# A minibinder against a PqqD family protein

The target is a PqqD family protein from Xanthomonadaceae.

Target sequence: MTVTTQSVTLASKVVASDDVLMQAVGDEVVLLDLASERYFGLDPVGTRIWELLPEREDLAAIHLALCDEFAAEPSRIEQDLLSLVQTLSEAGLVKVA

Starting binder sequence: SAEEYRRLIARAAEQGDWDELRRLVRDWIREVRGNRRAAEEAFAFALSAILQQFPDASSAQFLELFVDPPQFELLGGSDEAEAQRLNQ

The two are predicted to dock like this:
Amino acid sequence: MTVTTQSVTLASKVVASDDVLMQAVGDEVVLLDLASERYFGLDPVGTRIWELLPEREDLAAIHLALCDEFAAEPSRIEQDLLSLVQTLSEAGLVKVA
Amino acid sequence: SAEEYRRLIARAAEQGDWDELRRLVRDWIREVRGNRRAAEEAFAFALSAILQQFPDASSAQFLELFVDPPQFELLGGSDEAEAQRLNQ
């Protein structure tokens, strides 16, 4: 099933794909996508975004949590969050509803 | 078998035979990928075997030992100027 990414917004709900495994390495994570057999590493900011996916209802809630954790401007955090989610979706690592 | 993979992976890591380690981990994951729990255990074991040799490895260093760089991708949550974490 093909999913369009044109509408990733703060209202989007994002979950990890069922076939993605995670292991922690220090303050980062390594992901393995069993479906594609590809490996991915996330930096500390990307790791927090990944960890928040199952804990928050939508990207707006994740954005609020990130603003509490990082000193950057809220608009910059929003841009980085949406950009990473688009990249994760294009790589098949998340599903966007 | 899982016991045979564990033995061979641990030996490859101790000997620094990273090509053999990569092949063993890939083969083990492929063999058990229909069982998520077994795949998670295999992934965790491979990580622990490498961390015994390189306890301070970053995710990038870990992935260089598991796969050739073209077969993995490093994804960040920010551009070149990373956000400073508020809680130190």

All structures and outcomes here are computed predictions, untested by experiment.

## Binder helices 2 and 3

Q: Binder Leu47 rests against target Gln23 and Val25. Would we regret ordering asparagine in place of Leu47?

A: Not really; predicted binding about matches the parent, meaning the best design so far, which we keep. Asn47 loses Val25 but hydrogen-bonds to the backbone of target Ala24, perhaps an even trade.

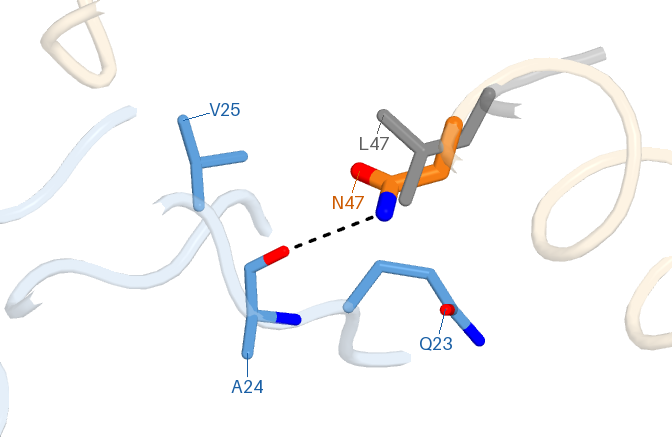
Asparagine (new, orange) in place of Leu47 (old, gray), with target Gln23, Ala24 and Val25 in blue. Here and below, any dashes link polar atoms that lie close in one sampled model; the discussion ignores those that don't recur across predictions.

Q: Binder Phe43 nestles among target Leu21, Met22, Gln23, Val30, Leu31, Leu32 and Tyr39. What comes of tyrosine in place of Phe43?

A: A large reduction in predicted binding. Tyr43 hydrogen-bonds to the Val30 backbone but loses Met22 and Leu31. This largely nonpolar site probably accommodates the hydroxyl poorly.

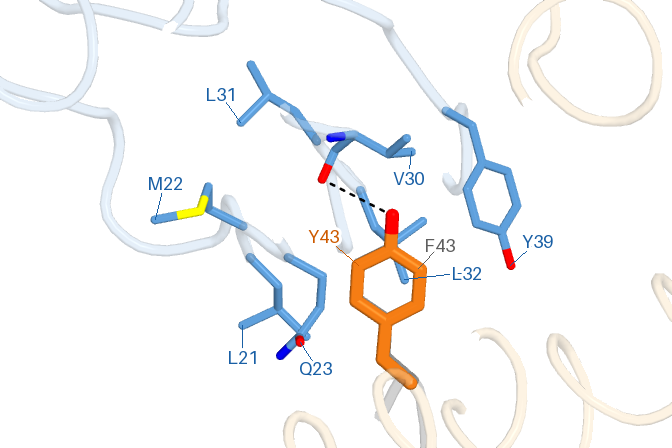
Tyrosine in place of Phe43, with target Met22, Val30 and Leu31.

Q: What would you expect from arginine in place of Phe43, in that same site?

A: Expect far weaker binding. No reliable binding arrangement emerges, so we can only infer that burying a charge here is costly.

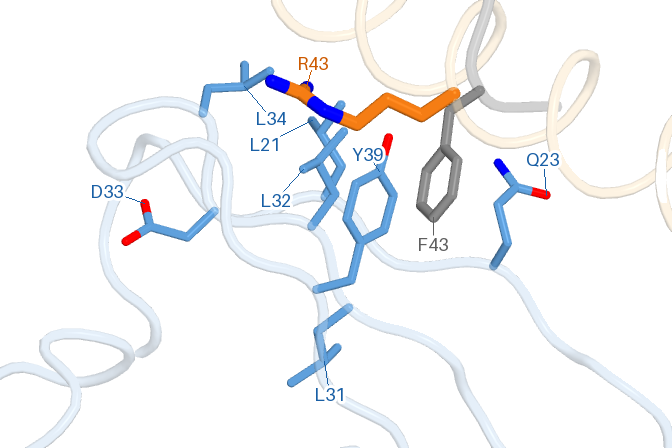
Arginine in place of Phe43, overlaid on the parent's pose, with target Leu21, Leu32 and Tyr39.

Q: Binder Arg30 forms a salt bridge with target Glu37. Is tyrosine in place of Arg30 an upgrade?

A: No, it is predicted to be a sideways move. Tyr30 only grazes Glu37, but binder Arg33 also pairs with that glutamate and may suffice.

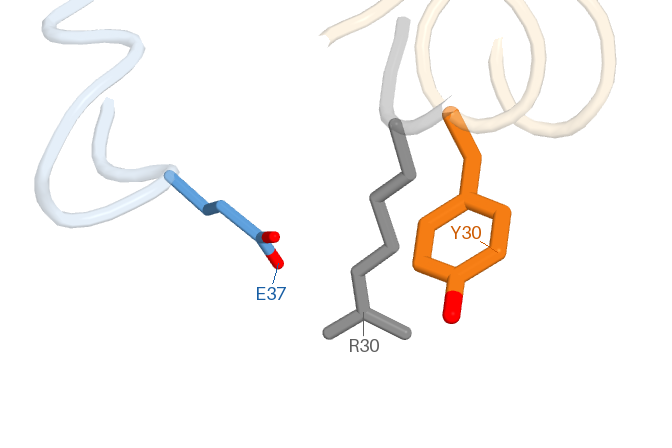
Tyrosine in place of Arg30, with target Glu37.

Q: Binder Ile29 leans on target Leu32. Before we order lysine in place of Ile29, does it hurt?

A: Yes, predicted binding suffers. Lys29 meets target Tyr39 instead, and binder Arg30 loses its salt bridge. A charged side chain seems a poor substitute for the hydrophobic contact.

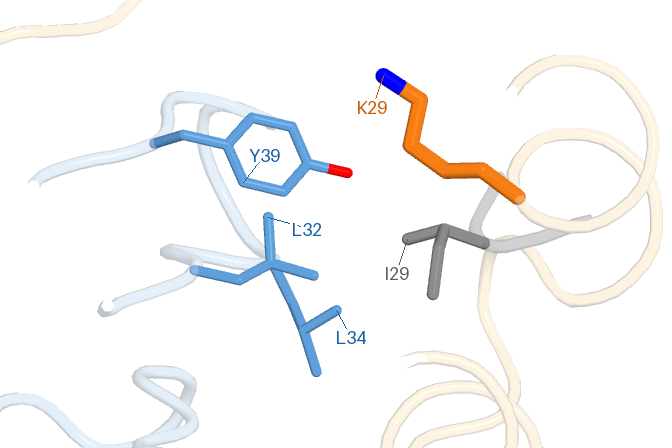
Lysine in place of Ile29, with target Leu32, Leu34 and Tyr39.

## The binder's tail and helical face

Q: In the binder's tail, Leu86 touches target Glu69, Phe70 and Ala71, with a backbone hydrogen bond to Glu69. Would we regret alanine in place of Leu86?

A: Not really; modelled binding is about unchanged. Ala86 retains only Ala71, suggesting that the other contacts contribute little.

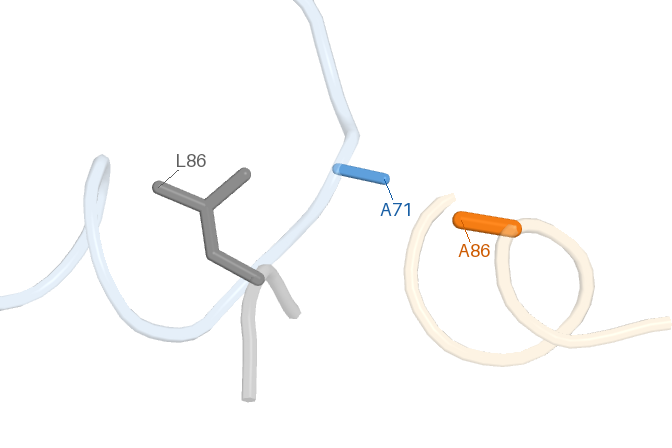
Alanine in place of Leu86, with target Ala71 and the parent overlaid on the new pose.

Q: Back in the hydrophobic site around target Leu21 and Leu32, what is the outcome of lysine in place of binder Phe43?

A: A steep drop in predicted binding, with no trustworthy placement of the binder. Like arginine, lysine probably fails because a flexible, charged chain cannot replace a nonpolar ring.

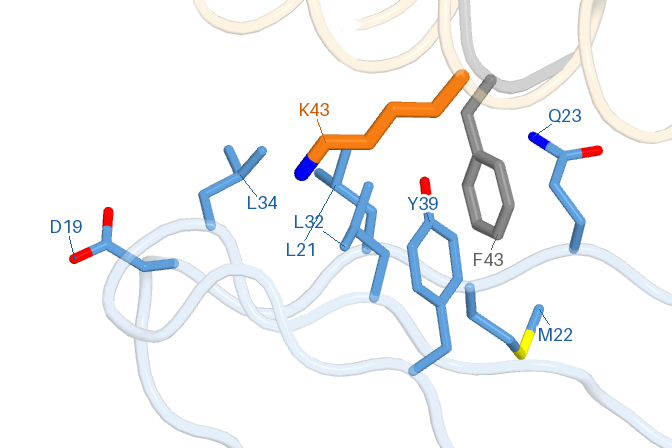
Lysine in place of Phe43, overlaid on the parent's pose, with target Leu21, Leu32 and Tyr39.

Q: Binder Arg85 pairs with target Glu69 and touches target Phe70 and the like-charged Arg48. What would you expect from methionine in place of Arg85?

A: Expect roughly unchanged binding. Met85 keeps only Phe70; losing both an attraction and a repulsion may cancel out.

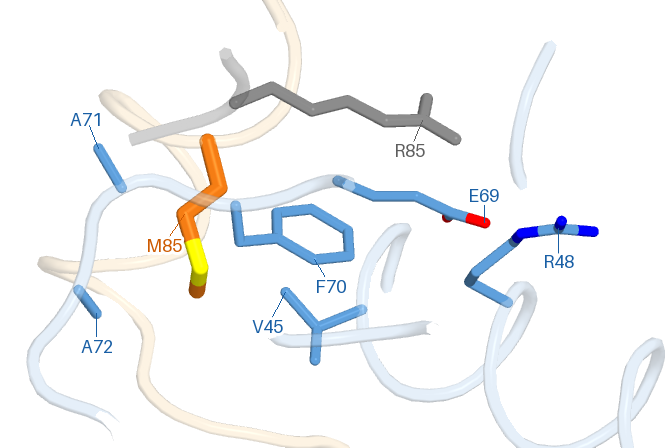
Methionine in place of Arg85, with target Arg48, Glu69 and Phe70.

Q: Binder Ser59, in helix 4, hydrogen-bonds to target Glu28 through side chain and backbone. Is tyrosine in place of Ser59 an upgrade?

A: No, the prediction stays about level. Tyr59 lies against Glu28 without those bonds, which may therefore be dispensable.

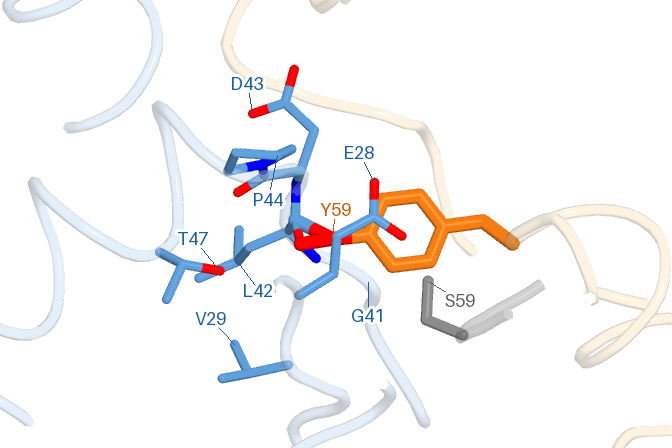
Tyrosine in place of Ser59, with target Glu28, Val29 and Gly41.

Q: Binder Arg36, in helix 3, touches target Leu21 and hydrogen-bonds to the target backbone at Asp18 and Val20. Does lysine in place of Arg36 hurt?

A: No, the mutation is computed to be essentially neutral. Lys36 loses Val20 but keeps Asp18 and Leu21, apparently doing much the same job.

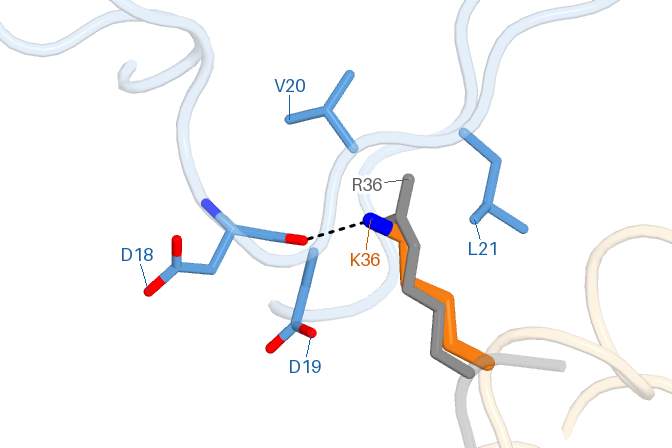
Lysine in place of Arg36, with target Asp18, Val20 and Leu21.

## Around target Tyr39

Q: Binder Phe66, in helix 4, sits against target Tyr39. Would we regret ordering leucine in place of Phe66?

A: No, it improves predicted binding, and this variant becomes the parent. Leu66 still touches Tyr39, so the contacts alone do not explain the gain. A smaller hydrophobic side chain may simply fit more comfortably.

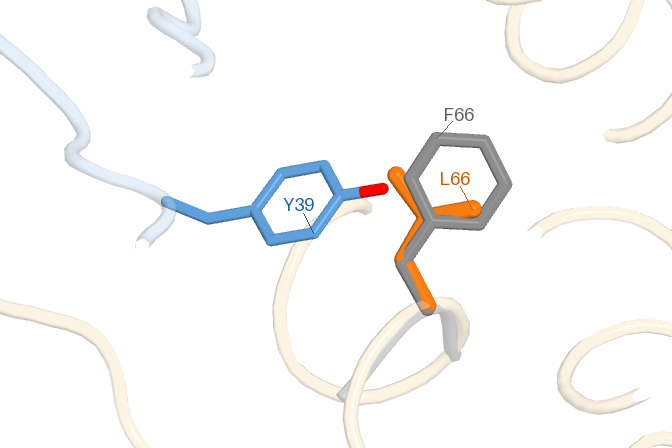
Leucine in place of Phe66, with target Tyr39.

Q: At that same contact with target Tyr39, what comes of glutamine in place of binder Leu66?

A: A large reduction in predicted binding. Gln66 leaves Tyr39 and merely brushes target Gly41, while binder Phe72 also loses Tyr39. Glutamine is close to leucine in size, so polarity is the likely problem.

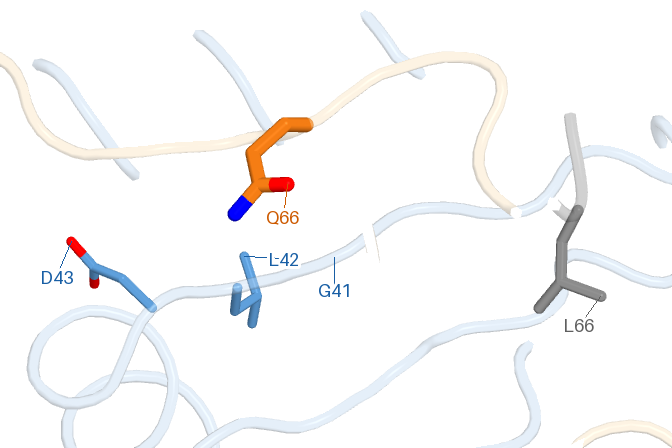
Glutamine in place of Leu66, with target Gly41, Leu42 and Asp43 and the parent overlaid on the new pose.

Q: Binder Phe43 spans the target's strands from Leu21 to Tyr39. What would you expect from histidine in place of Phe43?

A: Expect much weaker binding. His43 retains only target Gln23 and Tyr39. Aromaticity alone seems insufficient when the ring is smaller and more polar.

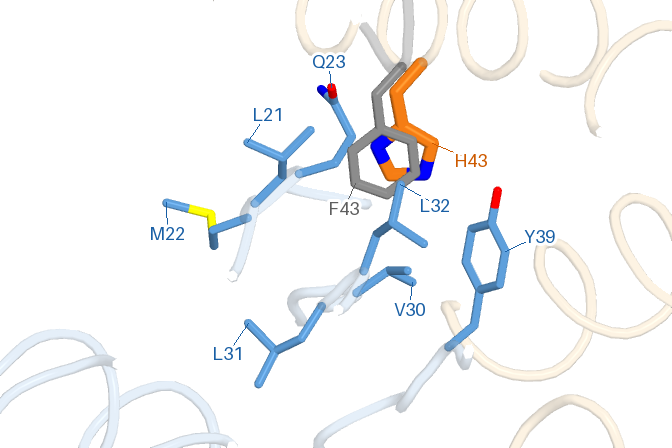
Histidine in place of Phe43, with target Gln23, Leu32 and Tyr39.

Q: Binder Leu63, in helix 4, contacts target Val30, Tyr39 and Phe40. Is tyrosine in place of Leu63 an upgrade over the parent?

A: No, it is a predicted downgrade. Tyr63 loses Val30 and the binder shifts, parting its Phe72 from target Tyr39 and breaking its Glu73 salt bridge to target Arg38. The bulkier ring probably pushes the binder out of position.

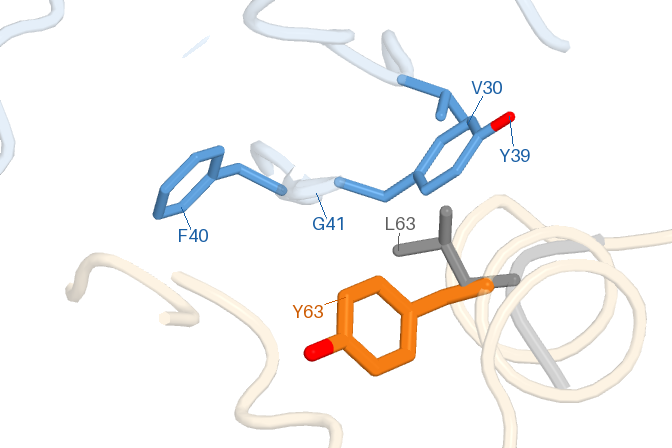
Tyrosine in place of Leu63, with target Val30, Tyr39 and Phe40.

## Binder helix 4 and the loops beyond

Q: Return to binder Ser59 and its hydrogen bonds with target Glu28. Before we order leucine in place of Ser59, does it hurt?

A: No, it is predicted to be essentially neutral. Leu59 touches target Glu28, Val30 and Gly41 without those bonds. Together with the tyrosine trial, this suggests a tolerant position.

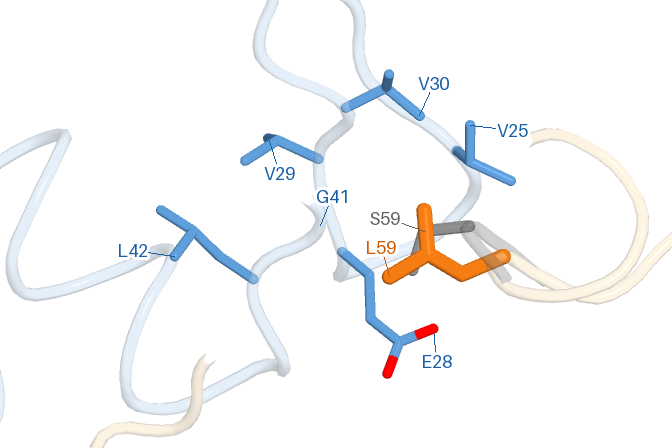
Leucine in place of Ser59, with target Glu28, Val30 and Gly41.

Q: Binder Val67, just past helix 4, touches target Tyr39. Would we regret leucine in place of Val67?

A: Not really; computed binding hardly moves. Leu67 keeps that contact, and its extra carbon apparently adds little.

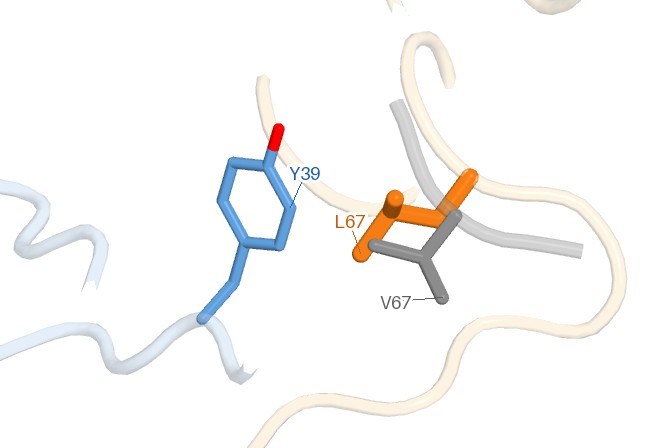
Leucine in place of Val67, with target Tyr39.

Q: Binder Phe62, in helix 4, presses on target Val30. What is the outcome of valine in place of Phe62?

A: An improvement in predicted binding, making this the parent. Val62 contacts target Val25 instead, and binder Gln71 gains a backbone hydrogen bond with target Tyr39, although binder Leu74 loses target Gly41. Less bulk may let the backbones pair more fully.

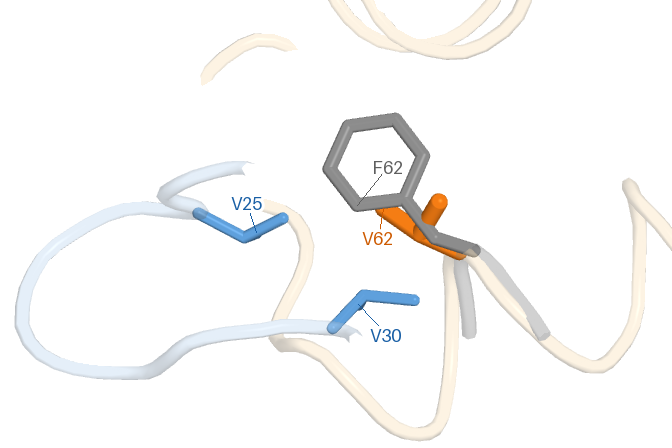
Valine in place of Phe62, with target Val25 and Val30.

Q: Binder Glu82, in the tail, makes no consistent target contact. What would you expect from serine in place of Glu82?

A: Expect about the same binding, so the parent stays. Ser82 only skims target Phe70 and Arg76, probably too lightly to matter.

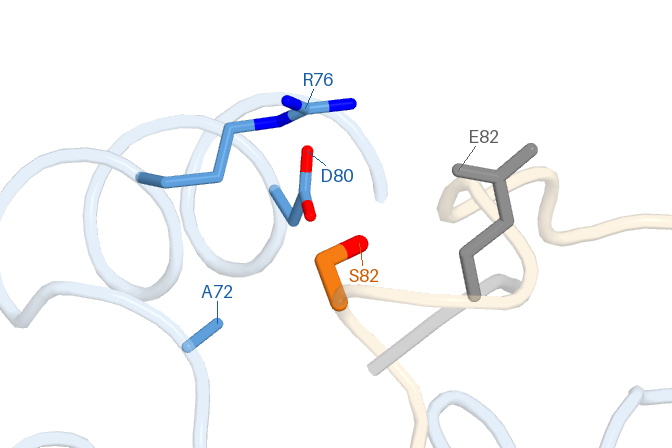
Serine in place of Glu82, with target Ala72, Arg76 and Asp80 and the parent overlaid on the new pose.

## The whole interface

The best design carries leucine in place of Phe66 and valine in place of Phe62. It ranks far above the start in predicted binding, with a confidently modelled interface.

Best binder sequence: SAEEYRRLIARAAEQGDWDELRRLVRDWIREVRGNRRAAEEAFAFALSAILQQFPDASSAQVLELLVDPPQFELLGGSDEAEAQRLNQ

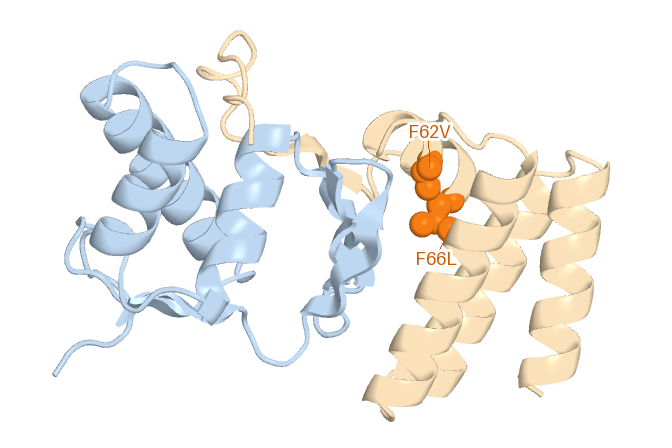
The final complex, with the target pale blue, the binder pale orange, and binder Val62 and Leu66 as orange spheres.

The predictions favor well-fitted hydrophobic side chains against the target's strands. They call for phenylalanine at binder position 43, where tyrosine, histidine, lysine and arginine all fare far worse. They also prefer isoleucine to lysine at binder position 29, and moderately sized aliphatic residues along helix 4: Val62, Leu63 and Leu66.

Binder Glu73 and Leu75 pair with the target backbone at Tyr39, Gly41 and Asp43, though no trial mutates them. Binder positions 30, 36, 47, 59, 67, 82, 85 and 86 tolerate the mutations tried. On these predictions, avoid adding charge or polarity at binder positions 29, 43 and 66, and avoid bulky aromatic rings at 62, 63 and 66.